Researcher: The target is a DtxR-type helix-turn-helix domain protein from Hornefia, possibly one domain of a longer chain. The site is a mostly helical surface with adjoining loops, and the binder is a nanobody.

Target sequence: MKLTSSHLKYLLAIYEIAKETPEVSSSGIARKLSVSKPSVSTMLVSLQERGFLVKERYGKVHLTDSGYQIARRISENVDTLVDNLPKTGLALTSGEIHAIACIVATEMPDKNFTSV

Starting nanobody: QVQLVESGGGLVQPGGRLRLSCAASGFTDDIAAMQWYRQSPGTERELVAAIIVRDGETDYGDSVKGRFTISRDNAKTTVYLEMNSLKPEDTATYYCSAVTRSGEYWGRGTQVTVSS

Computed backbone of the complex, before any changes:
Amino acid sequence: MKLTSSHLKYLLAIYEIAKETPEVSSSGIARKLSVSKPSVSTMLVSLQERGFLVKERYGKVHLTDSGYQIARRISENVDTLVDNLPKTGLALTSGEIHAIACIVATEMPDKNFTSV
Amino acid sequence: QVQLVESGGGLVQPGGRLRLSCAASGFTDDIAAMQWYRQSPGTERELVAAIIVRDGETDYGDSVKGRFTISRDNAKTTVYLEMNSLKPEDTATYYCSAVTRSGEYWGRGTQVTVSS
Repeated sequence: MKLTSSHLKYLLAIYEIAKETPEVSSSGIARKLSVSKPSVSTMLVSLQERGFLVKERYGKVHLTDSGYQIARRISENVDTLVDNLPKTGLALTSGEIHAIACIVATEMPDKNFTSV
Repeated sequence: QVQLVESGGGLVQPGGRLRLSCAASGFTDDIAAMQWYRQSPGTERELVAAIIVRDGETDYGDSVKGRFTISRDNAKTTVYLEMNSLKPEDTATYYCSAVTRSGEYWGRGTQVTVSS
């Protein structure tokens, strides 16, 4: 079963939050992605069943080694896009640059992720 | 193919009411939740209402609580949004969303305009 762009968006979000704080909460994920509590709960169950994260008590989440490796590769693609998007000449804020990079990296991922 | 088709939008006076409908079809995964979001130009998309399919639990955005009601038809995968006491600030494009274990799916939206 292949990973969807939604799965990749969640893995990337968890990875990015973990760089800022030692604990990743489901409420933090919902805020970062601007999605509902049912959306987060459903996707966390799906990702845990696939072995990419573990849900703990009180809504805490951490990536497994497999989840981390996928999220890291997506994040590297995001960094590459962030470095190169300003060169296009479009008048973009830093926030817009990051948002666009995340969209591209998760909607047009490395084919290895989508062939699983 | 997965489809979410919204209907029921339109122009209405302040204090008026509308009923939005969203029909879901083509889903191969079970739908875990159905939701309504809205977005006005220049703003971020915000959650309006969500309903969990399994138990019927609902959630509402603070700005619509007490005025809007989400419901669904158990015999079909159709969700409704009853909007009462409409205000000019409720003017937005309203999007239907369905949550599955593979991701979140979106309709094209229906326009609601509240104006005197």

How do they meet?

Modeller: Every structure and outcome here is computed, not measured. Numbering is sequential along each chain, with no antibody scheme.

In the binder's CDR1, Ala32 rests against target Thr42, and Gln35 hydrogen-bonds to target Ser36 and Ser39. Framework Tyr37 and Leu47 meet the target loop at Val35 and Ser36, while CDR2's Ile52 touches target Pro38. CDR3 contributes Val99, Arg101, Ser102 and Glu104.

Researcher: In the first round, how would the binder mutation E104L change the interaction?

Modeller: It is predicted to weaken it greatly. Glu104 in CDR3 hydrogen-bonds to target Ser39, and with leucine the nanobody has no reliable placement. A hydrocarbon side chain cannot accept that bond, which may explain the loss.

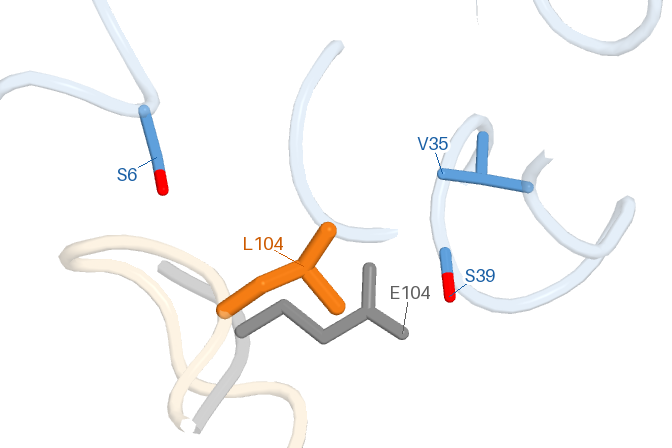
Close-up of E104L with target Ser6, Val35 and Ser39, showing the old side chain in gray, the new one in orange and target residues in blue. These views use one predicted model apiece and draw its polar contacts as dashes; only those that persist from model to model count as bonds in the text.

Researcher: If I52F went into the binder, would the complex be more or less stable?

Modeller: Less stable, by prediction. Ile52 in CDR2 lies against target Pro38, and phenylalanine leaves the docking uncertain. Its ring is probably too bulky for that spot.

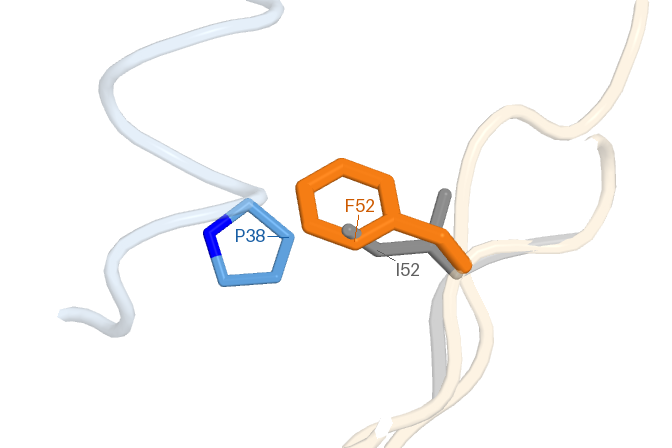
Close-up of I52F with target Pro38.

Researcher: Up, down or flat: how does S102R affect binding?

Modeller: Flat, as modelled. This CDR3 position hydrogen-bonds to target Thr4 through backbone. Arginine keeps that bond and also leans on the threonine, to no evident benefit.

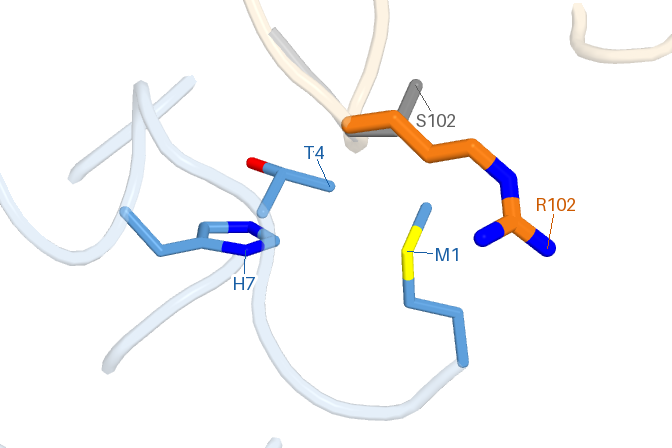
Close-up of S102R with target Met1, Thr4 and His7.

Researcher: How would R101H, next door, change the interaction?

Modeller: It likely wouldn't change predicted binding. Binder Arg101 makes backbone hydrogen bonds to target His7 and Ser46, rests on that serine and forms a salt bridge with target Glu49. Histidine loses the bridge, keeps the rest and adds contact with target Val45. Either the bridge matters little or the new packing compensates.

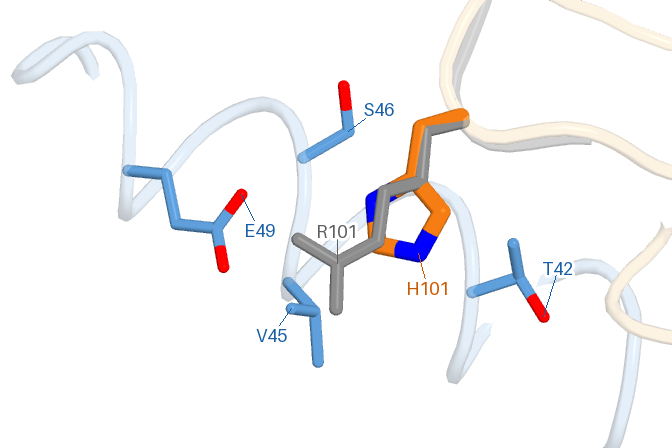
Close-up of R101H with target Thr42, Val45, Ser46 and Glu49.

Researcher: With A32L, would the complex be more or less stable?

Modeller: Much less stable, in the prediction. Ala32 in CDR1 sits against target Thr42, whereas the leucine variant finds no convincing fit. A space that suits a methyl group may not take three more carbons.

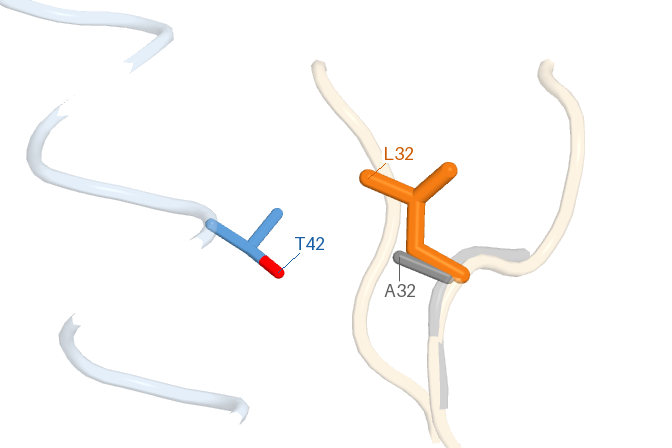
Close-up of A32L with target Thr42, the variant laid onto the earlier design's pose.

Researcher: Up, down or flat for S102Y?

Modeller: Predicted binding is flat. Like arginine, tyrosine retains the backbone bond to target Thr4 and adds packing there. Extra bulk against that threonine seems to earn little.

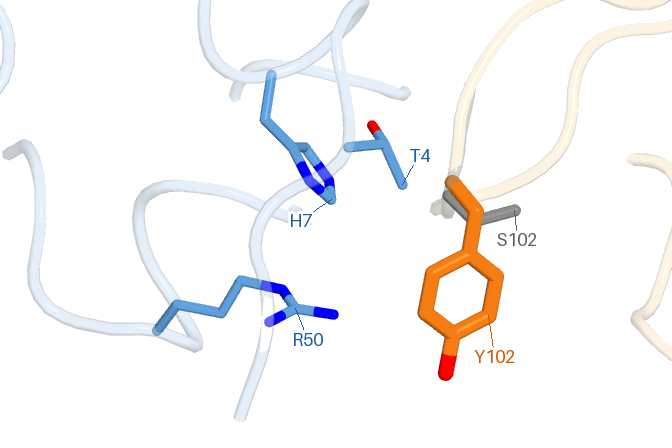
Close-up of S102Y with target Thr4, His7 and Arg50.

Researcher: What would E104Q do to the interaction?

Modeller: It is expected to weaken it sharply. The arrangement in which the binder's glutamate bonds to target Ser39 gives way to an uncertain one. Glutamine is similar in size and can still hydrogen-bond, so the negative charge appears to matter.

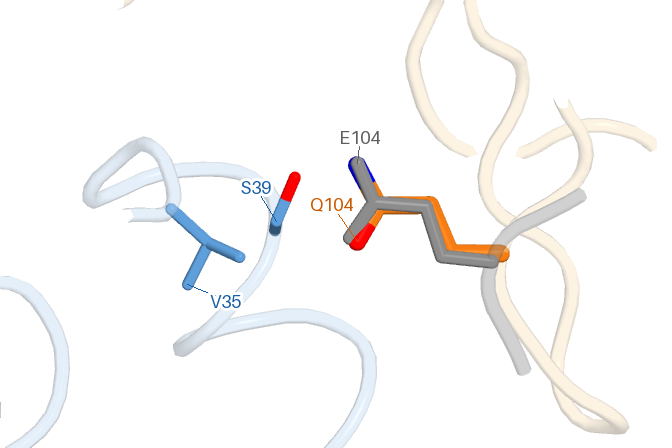
Close-up of E104Q with target Val35 and Ser39.

Researcher: Would V99N make the complex more or less stable?

Modeller: Far less stable, as computed. Val99 in CDR3 nestles against target Ser39 and Thr42, and asparagine yields no dependable pose. Burying an amide without good partners could cost more than the contact returns.

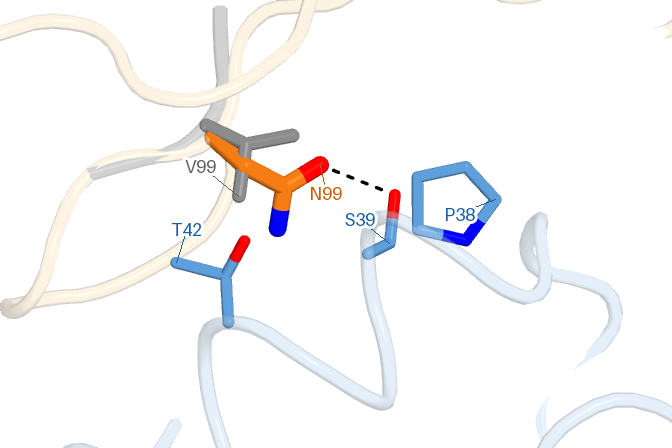
Close-up of V99N with target Pro38, Ser39 and Thr42.

Researcher: And V99I: up, down or flat?

Modeller: Down, in the prediction. Isoleucine preserves valine's hydrophobic character, yet its placement against target Ser39 and Thr42 is no longer assured. One extra carbon may exceed the room available. The starting design remains the running best.

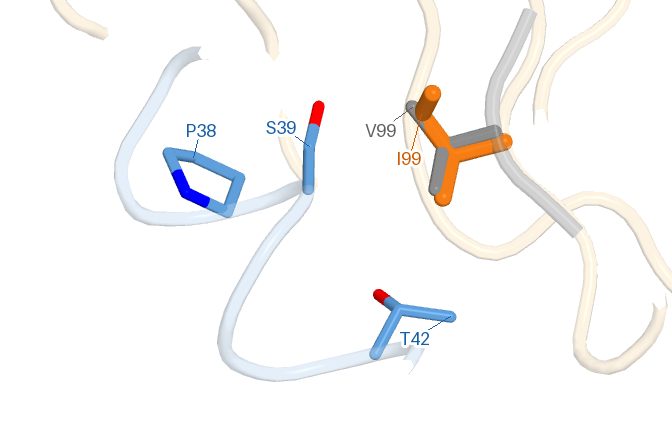
Close-up of V99I with target Pro38, Ser39 and Thr42.

Researcher: How would I52V change the interaction?

Modeller: It is predicted to strengthen it. Valine touches target Pro38 as isoleucine does, so the contacts alone don't explain the gain. Taken with the phenylalanine result, it suggests that a smaller side chain lets CDR2 settle more comfortably on the proline ring. I52V is carried forward in the running best.

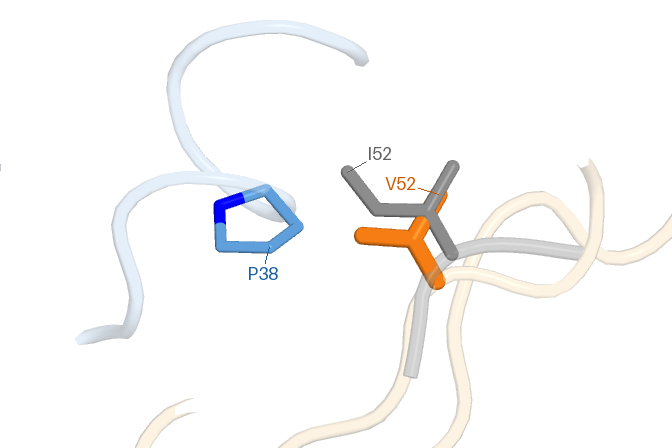
Close-up of I52V with target Pro38.

Researcher: If S102E went into that design, would the complex be more or less stable?

Modeller: More stable, as modelled. The backbone bond to target Thr4 persists, and glutamate adds a salt bridge with target Arg50. Neither arginine nor tyrosine can offer that pairing, making it a plausible cause. The running best now carries I52V and S102E.

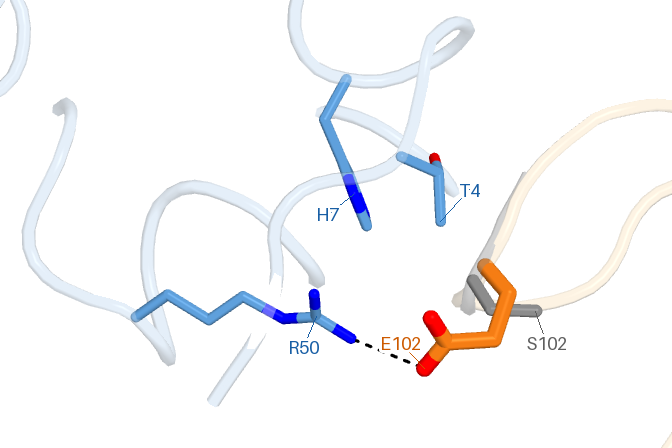
Close-up of S102E with target Thr4, His7 and Arg50.

Researcher: Does M34Y send binding up, down or leave it flat?

Modeller: Down, by prediction. Neither methionine nor tyrosine at this CDR1 position touches the target consistently, so contacts give no explanation. The position usually faces a nanobody's core, where a large ring might disturb the loop.

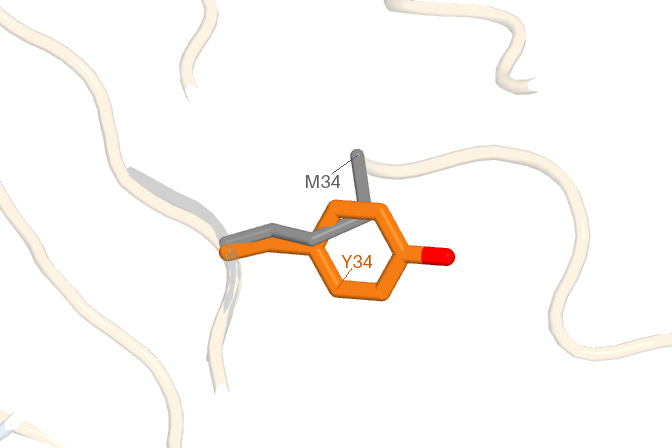
Close-up of M34Y, with no target residue near enough to be drawn.

Researcher: How would A32S alter the interaction?

Modeller: It is expected to leave it about the same. Serine sits against target Thr42 just as alanine does. Set beside leucine, this suggests that small size matters more here than polarity. The running best keeps alanine.

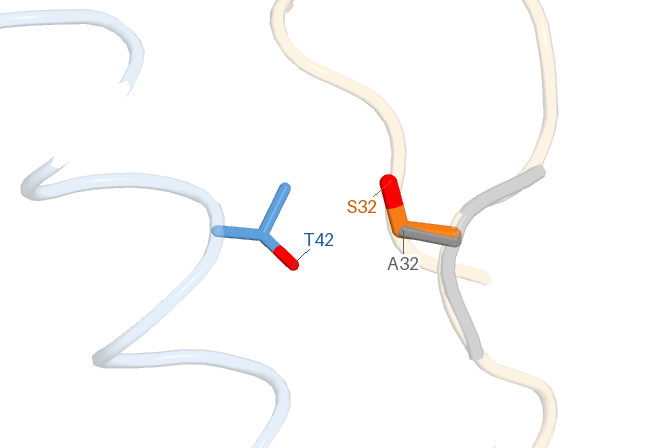
Close-up of A32S with target Thr42.

Researcher: Would the complex be more or less stable with R101E?

Modeller: Much less stable, as predicted. The backbone bonds to target His7 and Ser46 survive, but packing on that serine goes, and the salt bridge with target Glu49 becomes a meeting of negative charges. Elsewhere, binder Glu102 gains contact with target Thr4, while binder Tyr37 loses target Val35. Since histidine manages without the bridge, repulsion is the likelier cause.

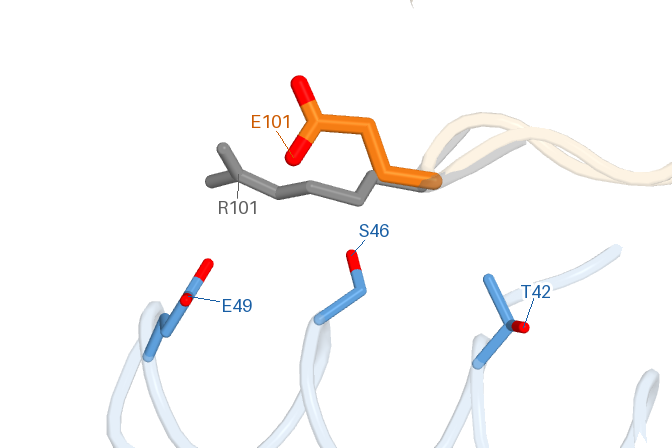
Close-up of R101E with target Thr42, Ser46 and Glu49.

Researcher: Up, down or flat for R101H, now alongside I52V and S102E?

Modeller: Flat again in the prediction. Histidine trades the bridge to target Glu49 for contact with target Val45, preserving the backbone bonds. Being mostly neutral, it presumably avoids the repulsion that glutamate meets. Arginine stays.

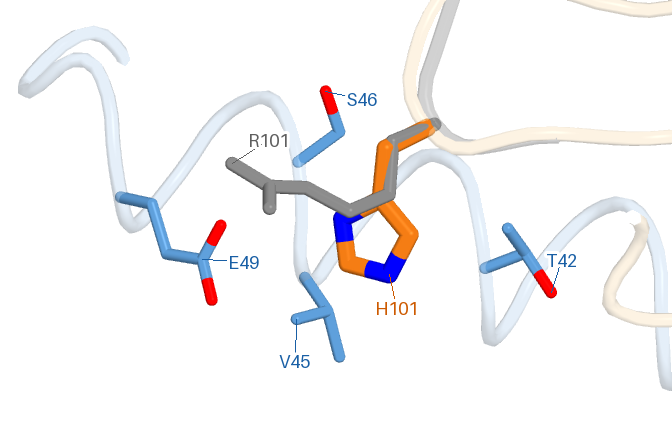
Close-up of R101H with target Thr42, Val45, Ser46 and Glu49.

Researcher: How would A50V change the interaction?

Modeller: It would greatly weaken predicted binding. Ala50 in CDR2 only grazes target Ser36 and Pro38. Valine makes fuller contact with the proline, but the nanobody docks differently. The added bulk may push it out of its earlier fit, and the mutation is dropped.

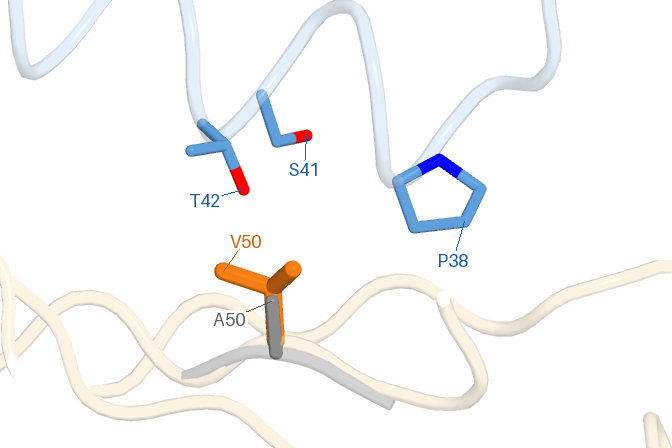
Close-up of A50V with target Pro38, Ser41 and Thr42, the old binder laid onto the new pose.

Researcher: If E104D went in, would the complex be more or less stable?

Modeller: More stable, as computed. Aspartate keeps the charge and the hydrogen bond to target Ser39 on a shorter side chain. Binder Ala33 gains packing against target Pro38, and binder Glu102 against target Thr4, although binder Tyr37 loses its contact with target Val35. The shorter reach may let the loops seat more snugly. E104D joins the running best.

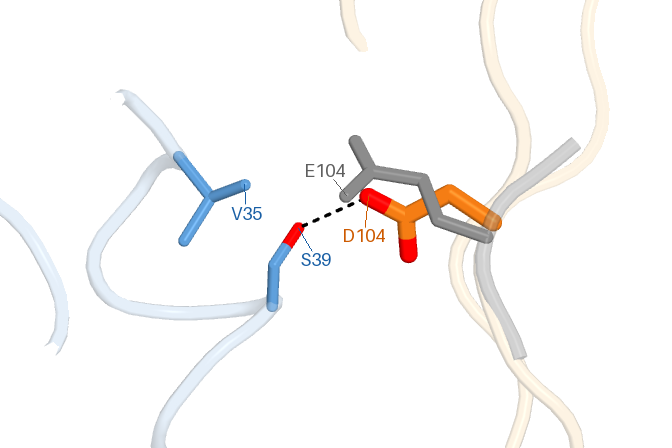
Close-up of E104D with target Val35 and Ser39.

Researcher: Up, down or flat for E102S, which restores the original serine?

Modeller: Flat, by prediction. Serine keeps the backbone bond to target Thr4 but gives up the packing there and the salt bridge with target Arg50. That bridge therefore seems dispensable once the binder has Asp104, despite the earlier gain, and the contacts don't show why. Glutamate is retained.

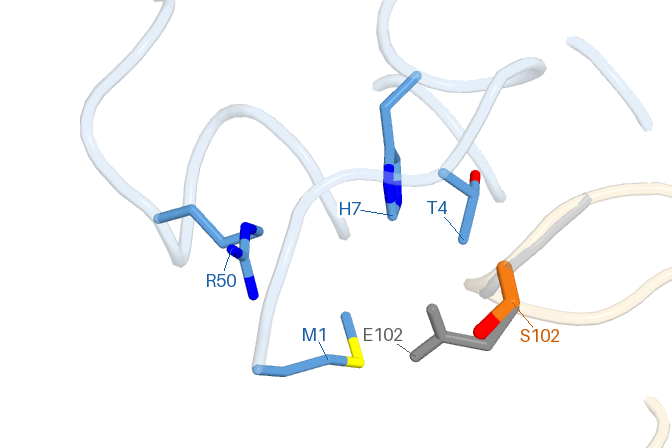
Close-up of E102S with target Met1, Thr4, His7 and Arg50.

Researcher: Which design is best overall?

Modeller: The one carrying I52V, S102E and E104D. It is predicted to be far better than the start, and its interface is modelled with confidence.

Final sequence: QVQLVESGGGLVQPGGRLRLSCAASGFTDDIAAMQWYRQSPGTERELVAAIVVRDGETDYGDSVKGRFTISRDNAKTTVYLEMNSLKPEDTATYYCSAVTREGDYWGRGTQVTVSS

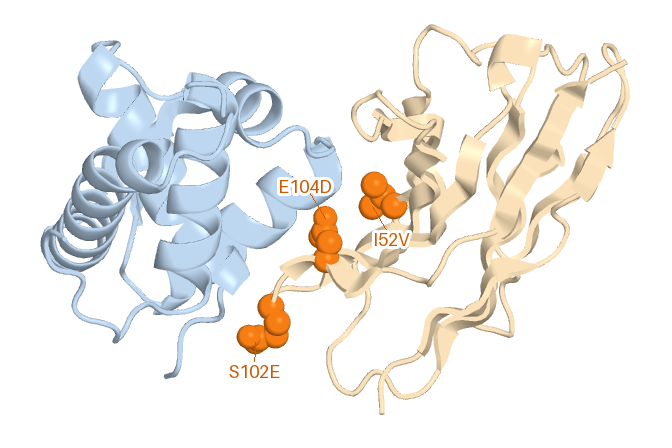
The whole final complex, with the target pale blue, the binder pale orange and the side chains changed by I52V, S102E and E104D as orange spheres.

Researcher: What does this target want from a binder?

Modeller: The predictions favor compact side chains against the target helix bearing Pro38, Ser39 and Thr42. On the binder, that means valine at 52 and 99, alanine at 50, and alanine or serine at 32. They also favor a negative charge at binder position 104, facing target Ser39, with aspartate ahead of glutamate.

Binder positions 101 and 102 make backbone hydrogen bonds and allow more variety. Arginine or histidine serves at 101, while glutamate at 102 helps in one setting and is optional in another. Binder Gln35, Tyr37 and Leu47 hold their contacts around target Ser36, and binder Ala33 meets target Pro38, but no round tests them.

The predictions argue against larger side chains at binder positions 32, 50, 52 and 99, as well as asparagine at 99, tyrosine at 34, an uncharged residue at 104, and a negative charge at 101 beside target Glu49.